# Designing an antibody against a PqqD family protein

The target is a PqqD family protein from Bacteria candidate phyla: MNGNSIFIKKNKLTHRVQENAGMAFDTEKEILYEMNGIASEIFNQIDGKKTVGEIVDYFLSKYIGDKESITKDIYIQLHDFLKFGMIQFKDDFFQ

The starting antibody Fv, numbered sequentially along each chain: VH: QVQLKESGPGLVAPSQSLSITCTVSGFSLSEGLVHWVRQPPGKGLEWLGMMLDENIDDYNSALKSRLSISKDNSKSQVFLKMNSLQTDDTAMYYCASEFYIGNYYSEYWGQGTSVTVSS VL: DIVMTQSPSSLAMSVGQKVTMNCKSSQSDLYSLNNNQRLAWYQQKPGQSPKLLIYFGSTRDSGVPDRFIGSGSGTDFTLTISSVEAEDLADYFCQQDQNGLWTFGGGTKVEIK

Folding the sequences together gives this model.
């Protein structure tokens, strides 16, 4: 992935968010994914429209911290969502 | 068919630099995460670092000052550079990739390349 | 830094016997996504590269036989081979993934009598 990548959520997930945590349930695999507050917030930015770069910019404007560390954490979190099968590349969806 | 192949110098003198190339096929480097791992003869596996994107990399904290990882997506190559080699850097060096083909997680390893650090 | 400790360092078993090996992490997996163990098990046959067997603590990789069983949670994990076969002669490594950082255990050598 790079800063121009766009992701969508898998249609088979249900997602519920509370203040400091989130849950997503994969109805096909019957797996519950538990997220901390930051992971859940990143998951909520995935809308099929924002690029990775735009998601990073959102978090850089909202949180105080080292730019490189925040950027890296977001990229790694998005990779984990891919690894768990919770998101996919937008282009893969239309192919 | 997914393949990873390491290519390195074989023999390196102490205090010199190591460069190893991992050439991949069957998937796009832009869709994968590449790890470097080494294994000294008769010993266990030691993670060296990873690269997710050209600017998104991380390293084994004990080795970080001597390591760099880079890639060339157009050539399907990932590069490991290690400086200031010593004899205890003698090992088999592997590249490994995590990636997705469709909805399936996949992890593949190269066959490794042997590096000997000796006078 | 995480330290992964495997035991035993070696064992020898006859075909058909149950093999059990352990992996202990110095820290619990407290990553941002799932309380699942980001723990993997690898098999390395003589002269070969490591091969992924188990990820997420208990999920078998594609094509891995049902006799390979991963279990445990927190800091204590077990790989079981329910009925060992001659082809299972290998070194076995556990590995914990902490936000893309891999830490390997020291390995368990399995020999077949």
């Amino acid at each position: 992935m790079n800063g121009n990548s766009i992701f969508i959520k898998k249609n088979k997930l249900t997602h519920r968010v509370q203040e400091n945590a989130g849950m997503a349930f994969d109805t096909e695999k019957e797996i519950l994914y538990e997220m901390n507050g930051i992971a859940s917030e990143i998951f909520n930015q995935i809308d099929g429209k924002k690029t990775v770069g735009e998601i990073v910019d959102y978090f850089l404007s909202k949180y105080i911290g080292d730019k490189e560390s925040i950027t890296k954490d977001i990229y790694i979190q998005l990779h984990d969502f891919l690894k768990f099968g919770m998101i996919q590349f937008k282009d893969d969806f239309f192919q | 068919q997914v393949q990873l192949k390491e290519s390195g110098p074989g023999l390196v003198a102490p205090s010199q630099s190591l460069s190893i190339t991992c050439t991949v096929s069957g998937f796009s480097l832009s869709e994968g995460l590449v790890h470097w791992v080494r294994q000294p003869p008769g010993k266990g596996l030691e993670w060296l670092g990873m690269m997710l994107d050209e600017n998104i990399d991380d390293y084994n904290s004990a080795l970080k000052s001597r390591l760099s990882i880079s890639k060339d997506n157009s050539k399907s190559q990932v590069f490991l550079k290690m400086n200031s080699l010593q004899t205890d850097d003698t090992a088999m060096y592997y590249c490994a990739s995590e990636f997705y083909i469709g909805n399936y997680y996949s992890e593949y390893w190269g066959q490794g390349t042997s590096v000997t650090v000796s006078s | 830094d995480i330290v992964m400790t495997q035991s035993p360092s070696s064992l020898a078993m006859s075909v058909g016997q149950k093999v059990t090996m352990n992996c202990k992490s110095s820290q619990s997996d407290l990553y941002s996504l799932n309380n699942n163990q980001r723990l993997a098990w690898y098999q390395q046959k003589p002269g070969q590269s490591p091969k992924l067997l188990i990820y997420f603590g208990s999920t078998r990789d594609s094509g891995v036989p049902d006799r390979f069983i991963g279990s445990g949670s927190g800091t204590d994990f077990t790989l079981t081979i329910s009925s060992v076969e001659a082809e299972d002669l290998a070194d076995y490594f556990c590995q914990q993934d902490q936000n893309g950082l891999w830490t390997f255990g020291g390995g368990t050598k399995v020999e077949i009598k």

Every structure and outcome here comes from computational prediction, and no binding has been measured.

## 1. Heavy-chain I56D

In the starting design, our first baseline, heavy-chain I56 in CDR-H2 rests against target T71, K72 and Y75. Can aspartate take its place?

Result: The swap is predicted to be severely damaging, and the mutant has no reliable pose. Aspartate could in principle pair with the lysine, but it probably sacrifices useful nonpolar contact and is costly to shield from water.

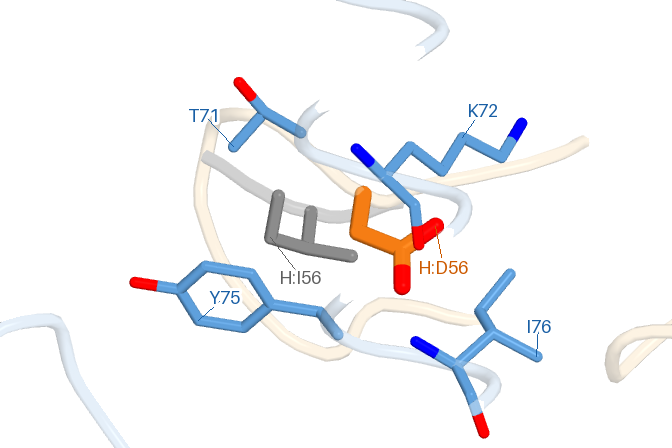
Heavy-chain I56D laid onto the baseline pose near target T71, K72 and Y75, with the old side chain gray, the new one orange and target residues blue. The close-ups each come from a single predicted structure, whose polar contacts are dashed; the text goes by what most predictions agree on, which may be fewer bonds.

## 2. Heavy-chain I56Y

What if the same isoleucine, beside target T71, K72 and Y75, becomes a large aromatic tyrosine?

Result: This too is predicted to be severely damaging, with no convincing placement on the target. Together, the two swaps suggest that the site prefers a compact hydrophobic side chain.

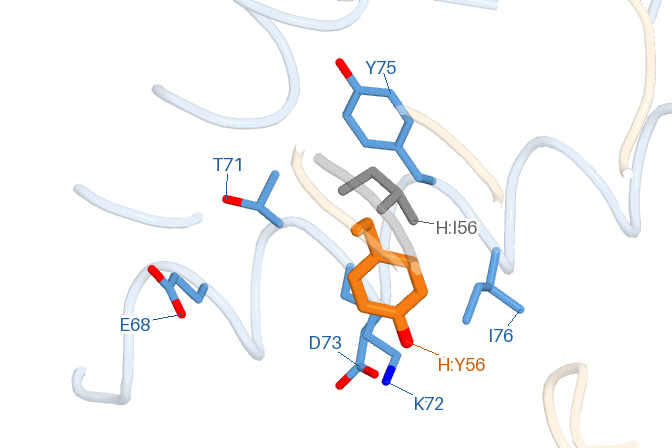
Heavy-chain I56Y laid onto the baseline pose near target T71, K72 and Y75.

## 3. Heavy-chain Y105F

Heavy-chain Y105 in CDR-H3 lies against target K83. What happens when Y105F removes its hydroxyl?

Result: The swap is predicted to be advantageous, and this mutant becomes the baseline. The ring keeps its contact with target K83, while heavy-chain E98 gains a hydrogen bond to target H79. The lysine's hydrocarbon stem may need only a nonpolar partner, making the hydroxyl dispensable.

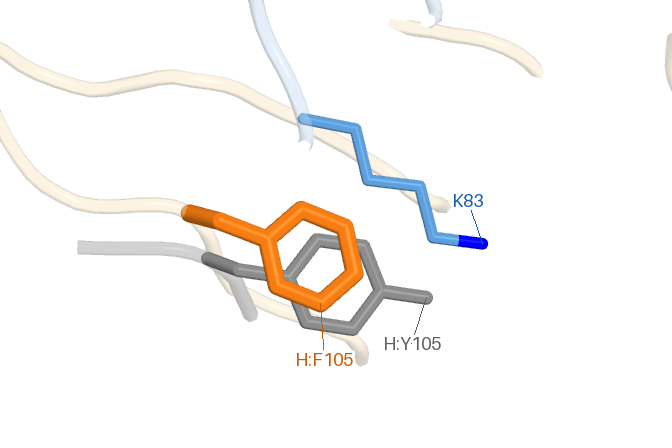
Heavy-chain Y105F beside target K83.

## 4. Heavy-chain L52E, light-chain Y31H and Q37Y

Heavy-chain L52 touches target Y75 and H79. In CDR-L1, light-chain Y31 has a backbone hydrogen bond with target N36, and light-chain Q37 has no lasting contact. How do glutamate, histidine and tyrosine fare in their respective places?

Result: The combination is predicted to be severely damaging. Heavy-chain E52 forms hydrogen bonds to target H79 and the M1 backbone, but neither new light-chain residue holds a contact. Heavy-chain M50 also loses target I76, and heavy-chain E98 its bond to target H79. Burying a charge may cost more than the new bonds repay, though no swap can be blamed individually.

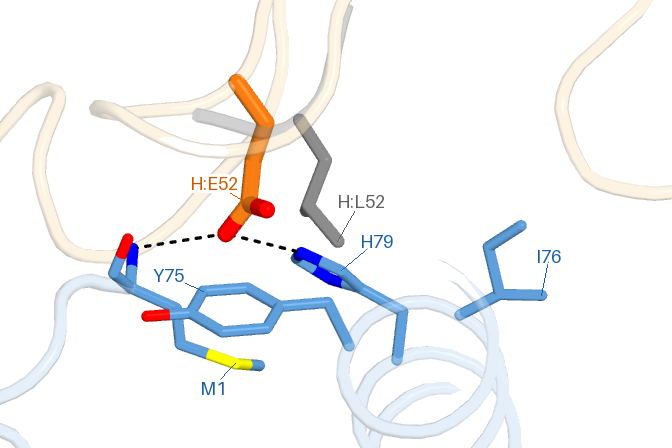
Heavy-chain L52E among target M1, Y75, I76 and H79.

## 5. Heavy-chain Y100M

In the baseline, heavy-chain Y100 in CDR-H3 hydrogen-bonds to target K10 and leans on target L82. Can flexible, nonpolar methionine substitute?

Result: The swap is predicted to be tolerated, with no real gain, so the baseline stays. Methionine keeps the contact with target L82 but not the hydrogen bond, suggesting that nonpolar packing matters more here.

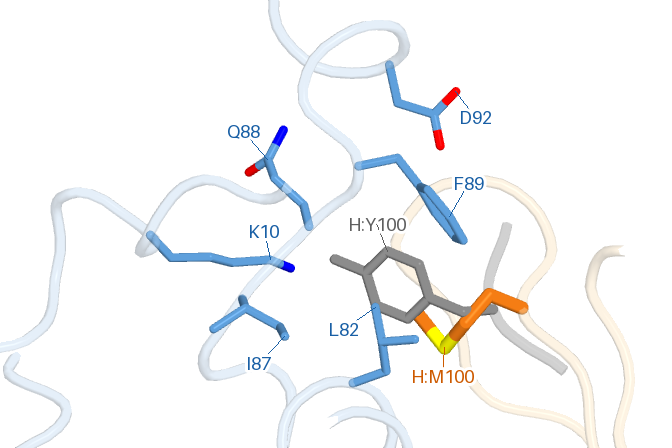
Heavy-chain Y100M near target K10, L82 and F89.

## 6. Heavy-chain L33H, D53I and D58Y

Heavy-chain L33 in CDR-H1 sits against target H79. Heavy-chain D53 only grazes target M1, N2 and Y75, and heavy-chain D58 only grazes target K72. Do L33H, D53I and D58Y make more of these sites?

Result: Together they are predicted to be severely damaging. The new histidine bonds to target H79, the isoleucine meets target Y75 and the tyrosine meets target K72. However, the pose shifts: heavy-chain M50, I56 and E98 lose contacts with target I76, Y75 and H79, respectively. The local gains apparently come at the expense of the overall fit.

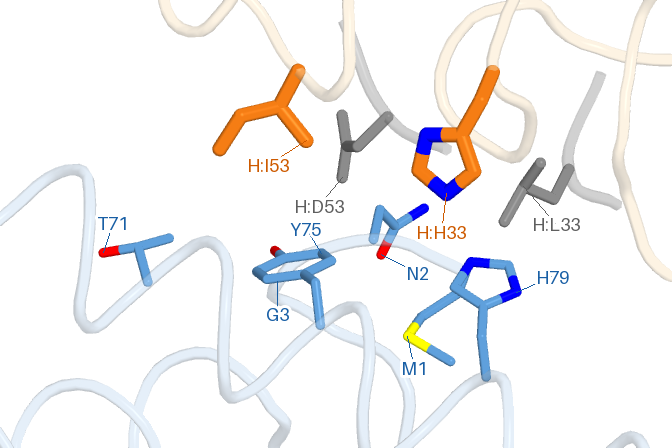
Heavy-chain D53I and L33H near target M1, N2, Y75 and H79.

## 7. Heavy-chain G102R

Heavy-chain G102 in CDR-H3 just brushes target D92. What does a positively charged arginine do here?

Result: G102R is predicted to be tolerated, but brings no advantage and is not kept. The arginine finds no steady partner and probably remains in solvent. A nearby opposite charge does not guarantee a salt bridge.

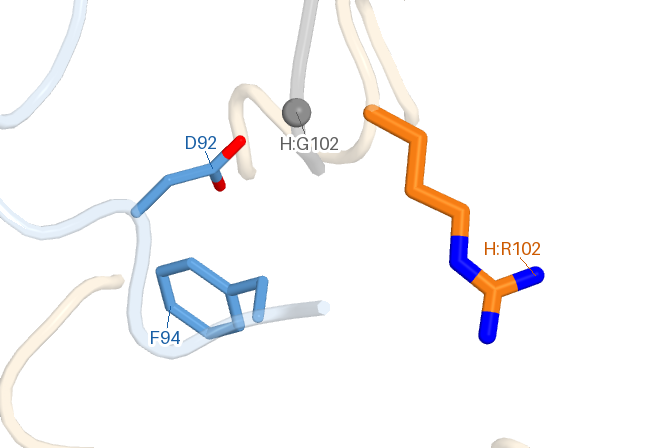
Heavy-chain G102R near target D92 and F94.

## 8. Heavy-chain L52E and Y100W, light-chain L33W

Heavy-chain L52 contacts target Y75 and H79, heavy-chain Y100 contacts target K10 and L82, and light-chain L33 nestles against target F84 and M86. What follows from a glutamate at the first site and tryptophans at the other two?

Result: The set is predicted to be severely damaging, leaving no trustworthy pose. Crowding by either tryptophan is plausible, as is a penalty for burying the glutamate, but this mutant cannot separate them.

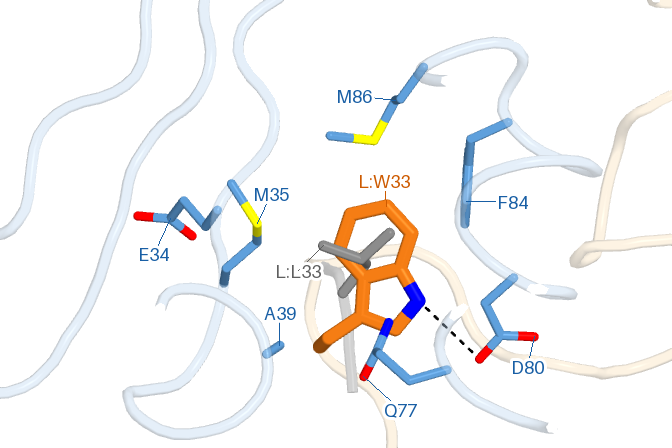
Light-chain L33W near target M35, D80, F84 and M86.

## 9. Heavy-chain E31S and F105G, light-chain N34V

Heavy-chain E31 lies near the like-charged target D92, heavy-chain F105 covers target K83, and light-chain N34 pairs its backbone with that of target E34. How does the interface respond to serine, glycine and valine, respectively?

Result: All three together are predicted to be tolerated, and the baseline is unchanged. The serine skims target H79 and F89, and the glycine forms a backbone hydrogen bond with target K83. The valine preserves the backbone pairing and adds contact with target Y33. These gains may offset the loss of the ring and of heavy-chain E98's bond to target H79.

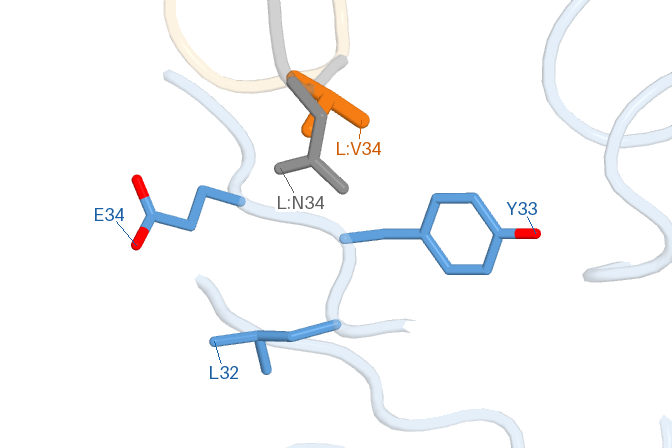
Light-chain N34V beside target L32, Y33 and E34.

## 10. Heavy-chain D53Y, G102R and S106R

Heavy-chain D53 has only glancing contact with target M1, N2 and Y75, as does heavy-chain G102 with target D92. Heavy-chain S106 has no steady partner. What do a tyrosine at 53 and arginines at 102 and 106 bring?

Result: This mutant is predicted to be advantageous, and all three swaps enter the baseline. The tyrosine fits against target M1, Y75 and H79 and hydrogen-bonds to the histidine. Heavy-chain R102 scarcely reaches target Q95, and heavy-chain R106 holds no contact. The tyrosine is a plausible contributor, though this trial does not isolate it.

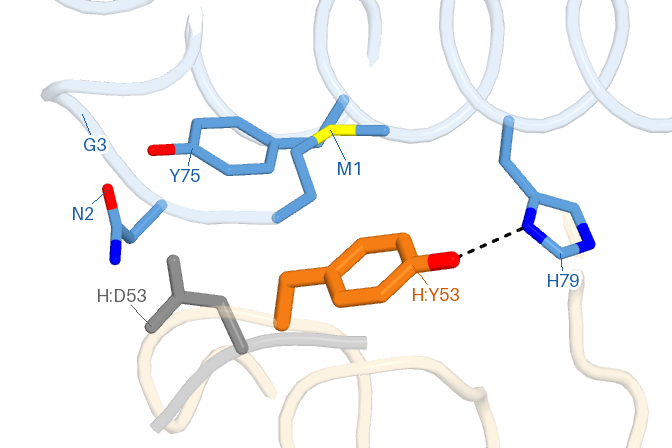
Heavy-chain D53Y among target M1, N2, Y75 and H79.

## 11. Heavy-chain E31L and Y100F, light-chain N35D

Heavy-chain E31 now grazes target M1, heavy-chain Y100 rests on target L82 and F89, and light-chain N35 has no persistent contact. How do two less polar heavy-chain residues and a light-chain aspartate fare?

Result: The trio is predicted to be advantageous and is carried forward. Heavy-chain L31 meets target F89, heavy-chain F100 lies across target H79, L82 and K83, and light-chain D35 remains unengaged. Heavy-chain E54 and N103 also gain hydrogen bonds to the backbone of target G3 and F89, respectively. Better nonpolar coverage may explain the gain, but the credit belongs to the set.

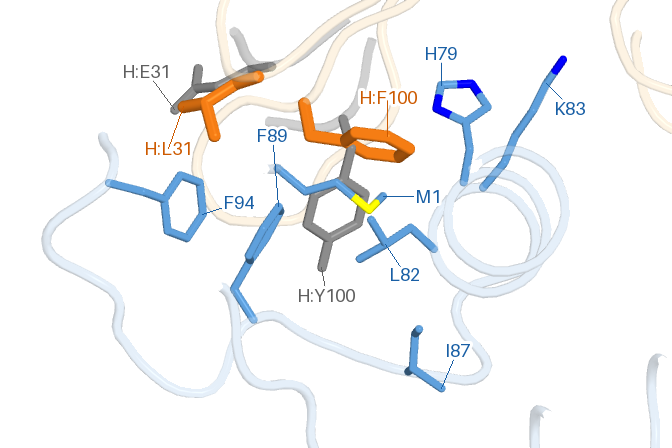
Heavy-chain Y100F and E31L near target H79, L82, K83 and F89.

## 12. Heavy-chain Y53D and E98N, light-chain N34T

Heavy-chain Y53 engages target M1, Y75 and H79, heavy-chain E98 forms a salt bridge with target K83, and light-chain N34 pairs with the target E34 backbone. Can aspartate, asparagine and threonine, respectively, serve instead?

Result: The swaps are predicted to be severely damaging, and no dependable pose emerges. Removing an aromatic contact and a salt bridge at once is a likely explanation, although the threonine's share is unknown.

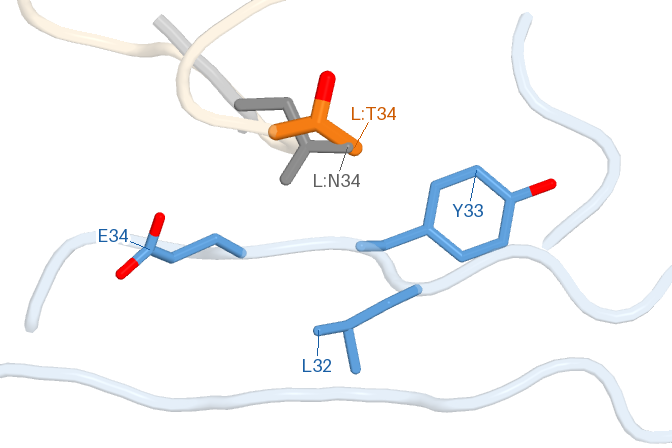
Light-chain N34T beside target L32, Y33 and E34.

## 13. Heavy-chain L52A

In the current baseline, heavy-chain L52 touches target K72 and I76. What happens when it shrinks to alanine?

Result: Trimming it is predicted to be tolerated, without displacing the baseline. Alanine only brushes target I76, while light-chain N99 gains a backbone hydrogen bond with target K72. Leucine's bulk seems dispensable here, so any harm from the earlier glutamate may reflect its charge.

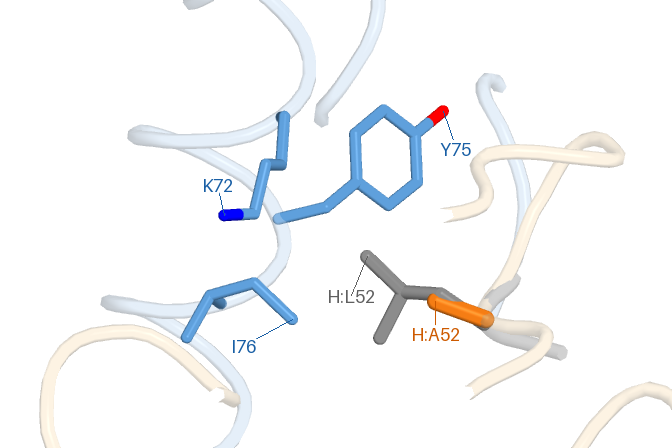
Heavy-chain L52A near target K72, Y75 and I76.

## 14. Light-chain N99D

Light-chain N99 in CDR-L3 lightly touches target K72, D73 and I76. Does a negative charge make a difference?

Result: The swap is predicted to be tolerated, with little change, and is not adopted. Aspartate grazes only target I76. Light-chain S32 gains a hydrogen bond to target Q77, while heavy-chain D58 stops packing against target K72. Position 99 seems too peripheral to matter much.

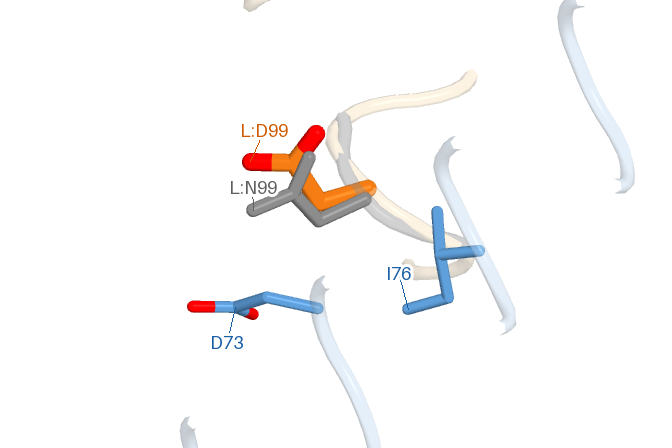
Light-chain N99D near target D73 and I76.

## 15. Heavy-chain Y53L

Heavy-chain Y53 contacts target M1, Y75 and H79, with a hydrogen bond to the last. How does leucine, hydrophobic but without ring or hydroxyl, compare?

Result: Y53L is predicted to be damaging, so tyrosine stays. Leucine keeps only target Y75. Heavy-chain L52 also loses target I76, and heavy-chain E54 loses target N2 and G3. This single swap suggests that tyrosine's reach and hydrogen bonding help seat the whole of CDR-H2.

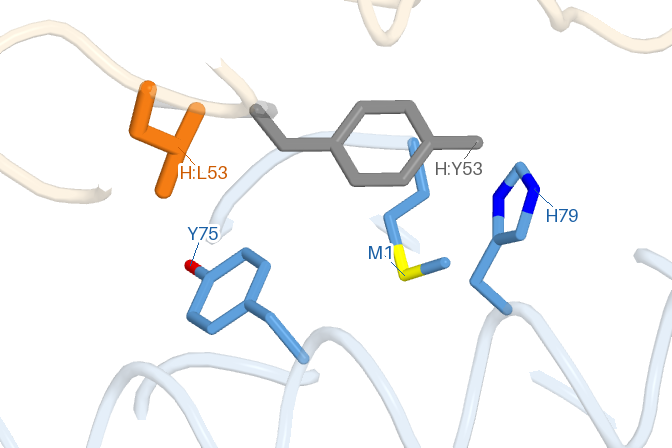
Heavy-chain Y53L near target M1, Y75 and H79.

## 16. Heavy-chain E98G and F100Y, light-chain L33W

Heavy-chain E98 pairs with target K83, and heavy-chain F100 covers target H79, L82 and K83. Light-chain L33 sits among target M35, F81, F84 and M86. What comes of glycine, tyrosine and tryptophan in these respective places?

Result: This combination is predicted to be severely damaging, with no credible pose. Earlier baselines accommodate tyrosine at heavy-chain 100, so the lost salt bridge or an oversized tryptophan seems more suspect. Neither is tested alone.

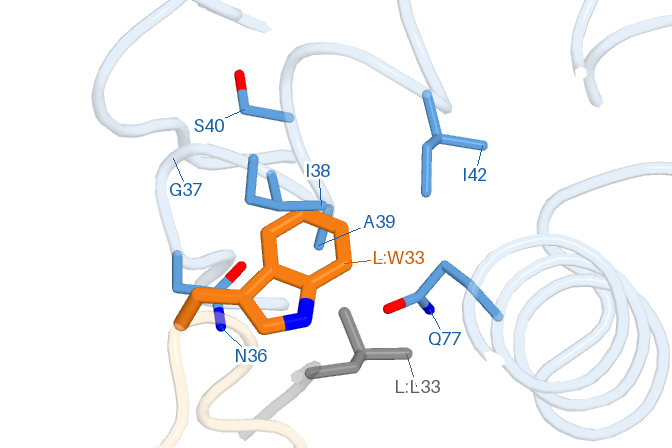
Light-chain L33W laid onto the baseline pose near target N36, A39 and Q77.

## 17. Heavy-chain L31F

Heavy-chain L31 rests against target F89. What does the larger phenylalanine do there?

Result: The ring is predicted to be tolerated, leaving the baseline in place. It keeps target F89 and reaches target F94 and Q95, and heavy-chain R102 and N103 gain backbone hydrogen bonds with that glutamine. The contacts do not explain why these additions bring no improvement.

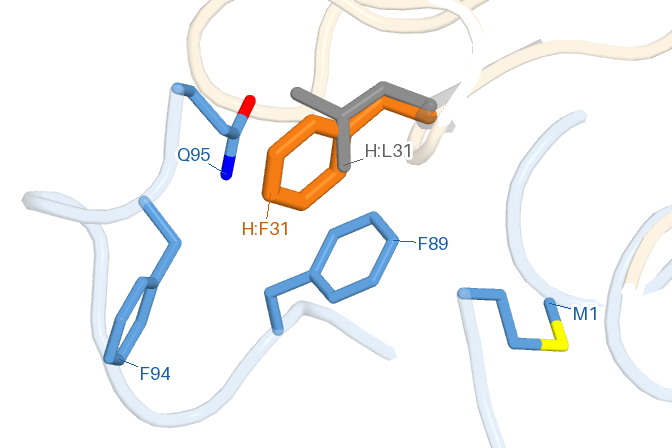
Heavy-chain L31F near target F89, F94 and Q95.

## What this target wants from a binder

The best design is the mutant from trial 11, carrying heavy-chain E31L, D53Y, Y100F, G102R, Y105F and S106R, plus light-chain N35D. It is predicted to be far better than the start, although its modelled interface is only moderately confident.

Its sequence is: VH: QVQLKESGPGLVAPSQSLSITCTVSGFSLSLGLVHWVRQPPGKGLEWLGMMLYENIDDYNSALKSRLSISKDNSKSQVFLKMNSLQTDDTAMYYCASEFFIRNYFREYWGQGTSVTVSS VL: DIVMTQSPSSLAMSVGQKVTMNCKSSQSDLYSLNDNQRLAWYQQKPGQSPKLLIYFGSTRDSGVPDRFIGSGSGTDFTLTISSVEAEDLADYFCQQDQNGLWTFGGGTKVEIK

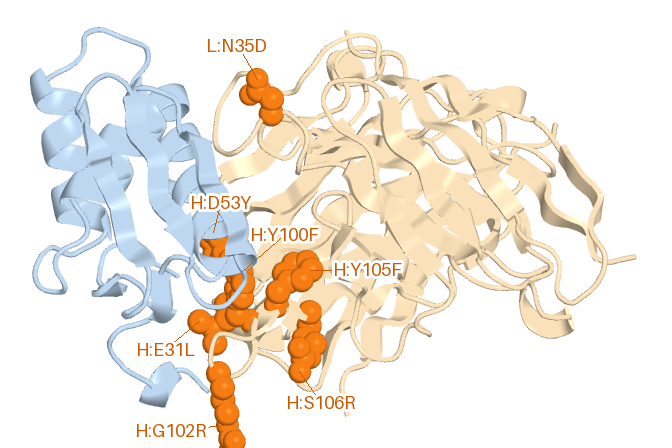
The final complex, with the target pale blue, the binder pale orange and side chains that differ from the start shown as orange spheres.

The predictions favor covering the target's helical surface from K72 to F84 with well-fitted nonpolar side chains. Single swaps give the clearest guidance: isoleucine at heavy-chain 56 beside target K72, tyrosine at heavy-chain 53 against target Y75 and H79, and phenylalanine over tyrosine at heavy-chain 105 against target K83. Heavy-chain 100 suits phenylalanine or methionine beside target L82. The best design also places leucines at heavy-chain 31 against target F89, at heavy-chain 33 against target H79, and at light-chain 33 among target M35, F81, F84 and M86.

Polar contacts complete the modelled interface. Heavy-chain D58 and E98 form salt bridges with target K72 and K83, and light-chain R38 with target D80. Light-chain 34 pairs with target E34 through its backbone, which valine can also do.

The predictions disfavor aspartate or tyrosine at heavy-chain 56 and leucine at heavy-chain 53. On evidence from combined swaps only, they also caution against glutamate at heavy-chain 52, tryptophan at light-chain 33 and removing heavy-chain E98. Extra contacts alone are not enough, especially when they disturb the surrounding fit.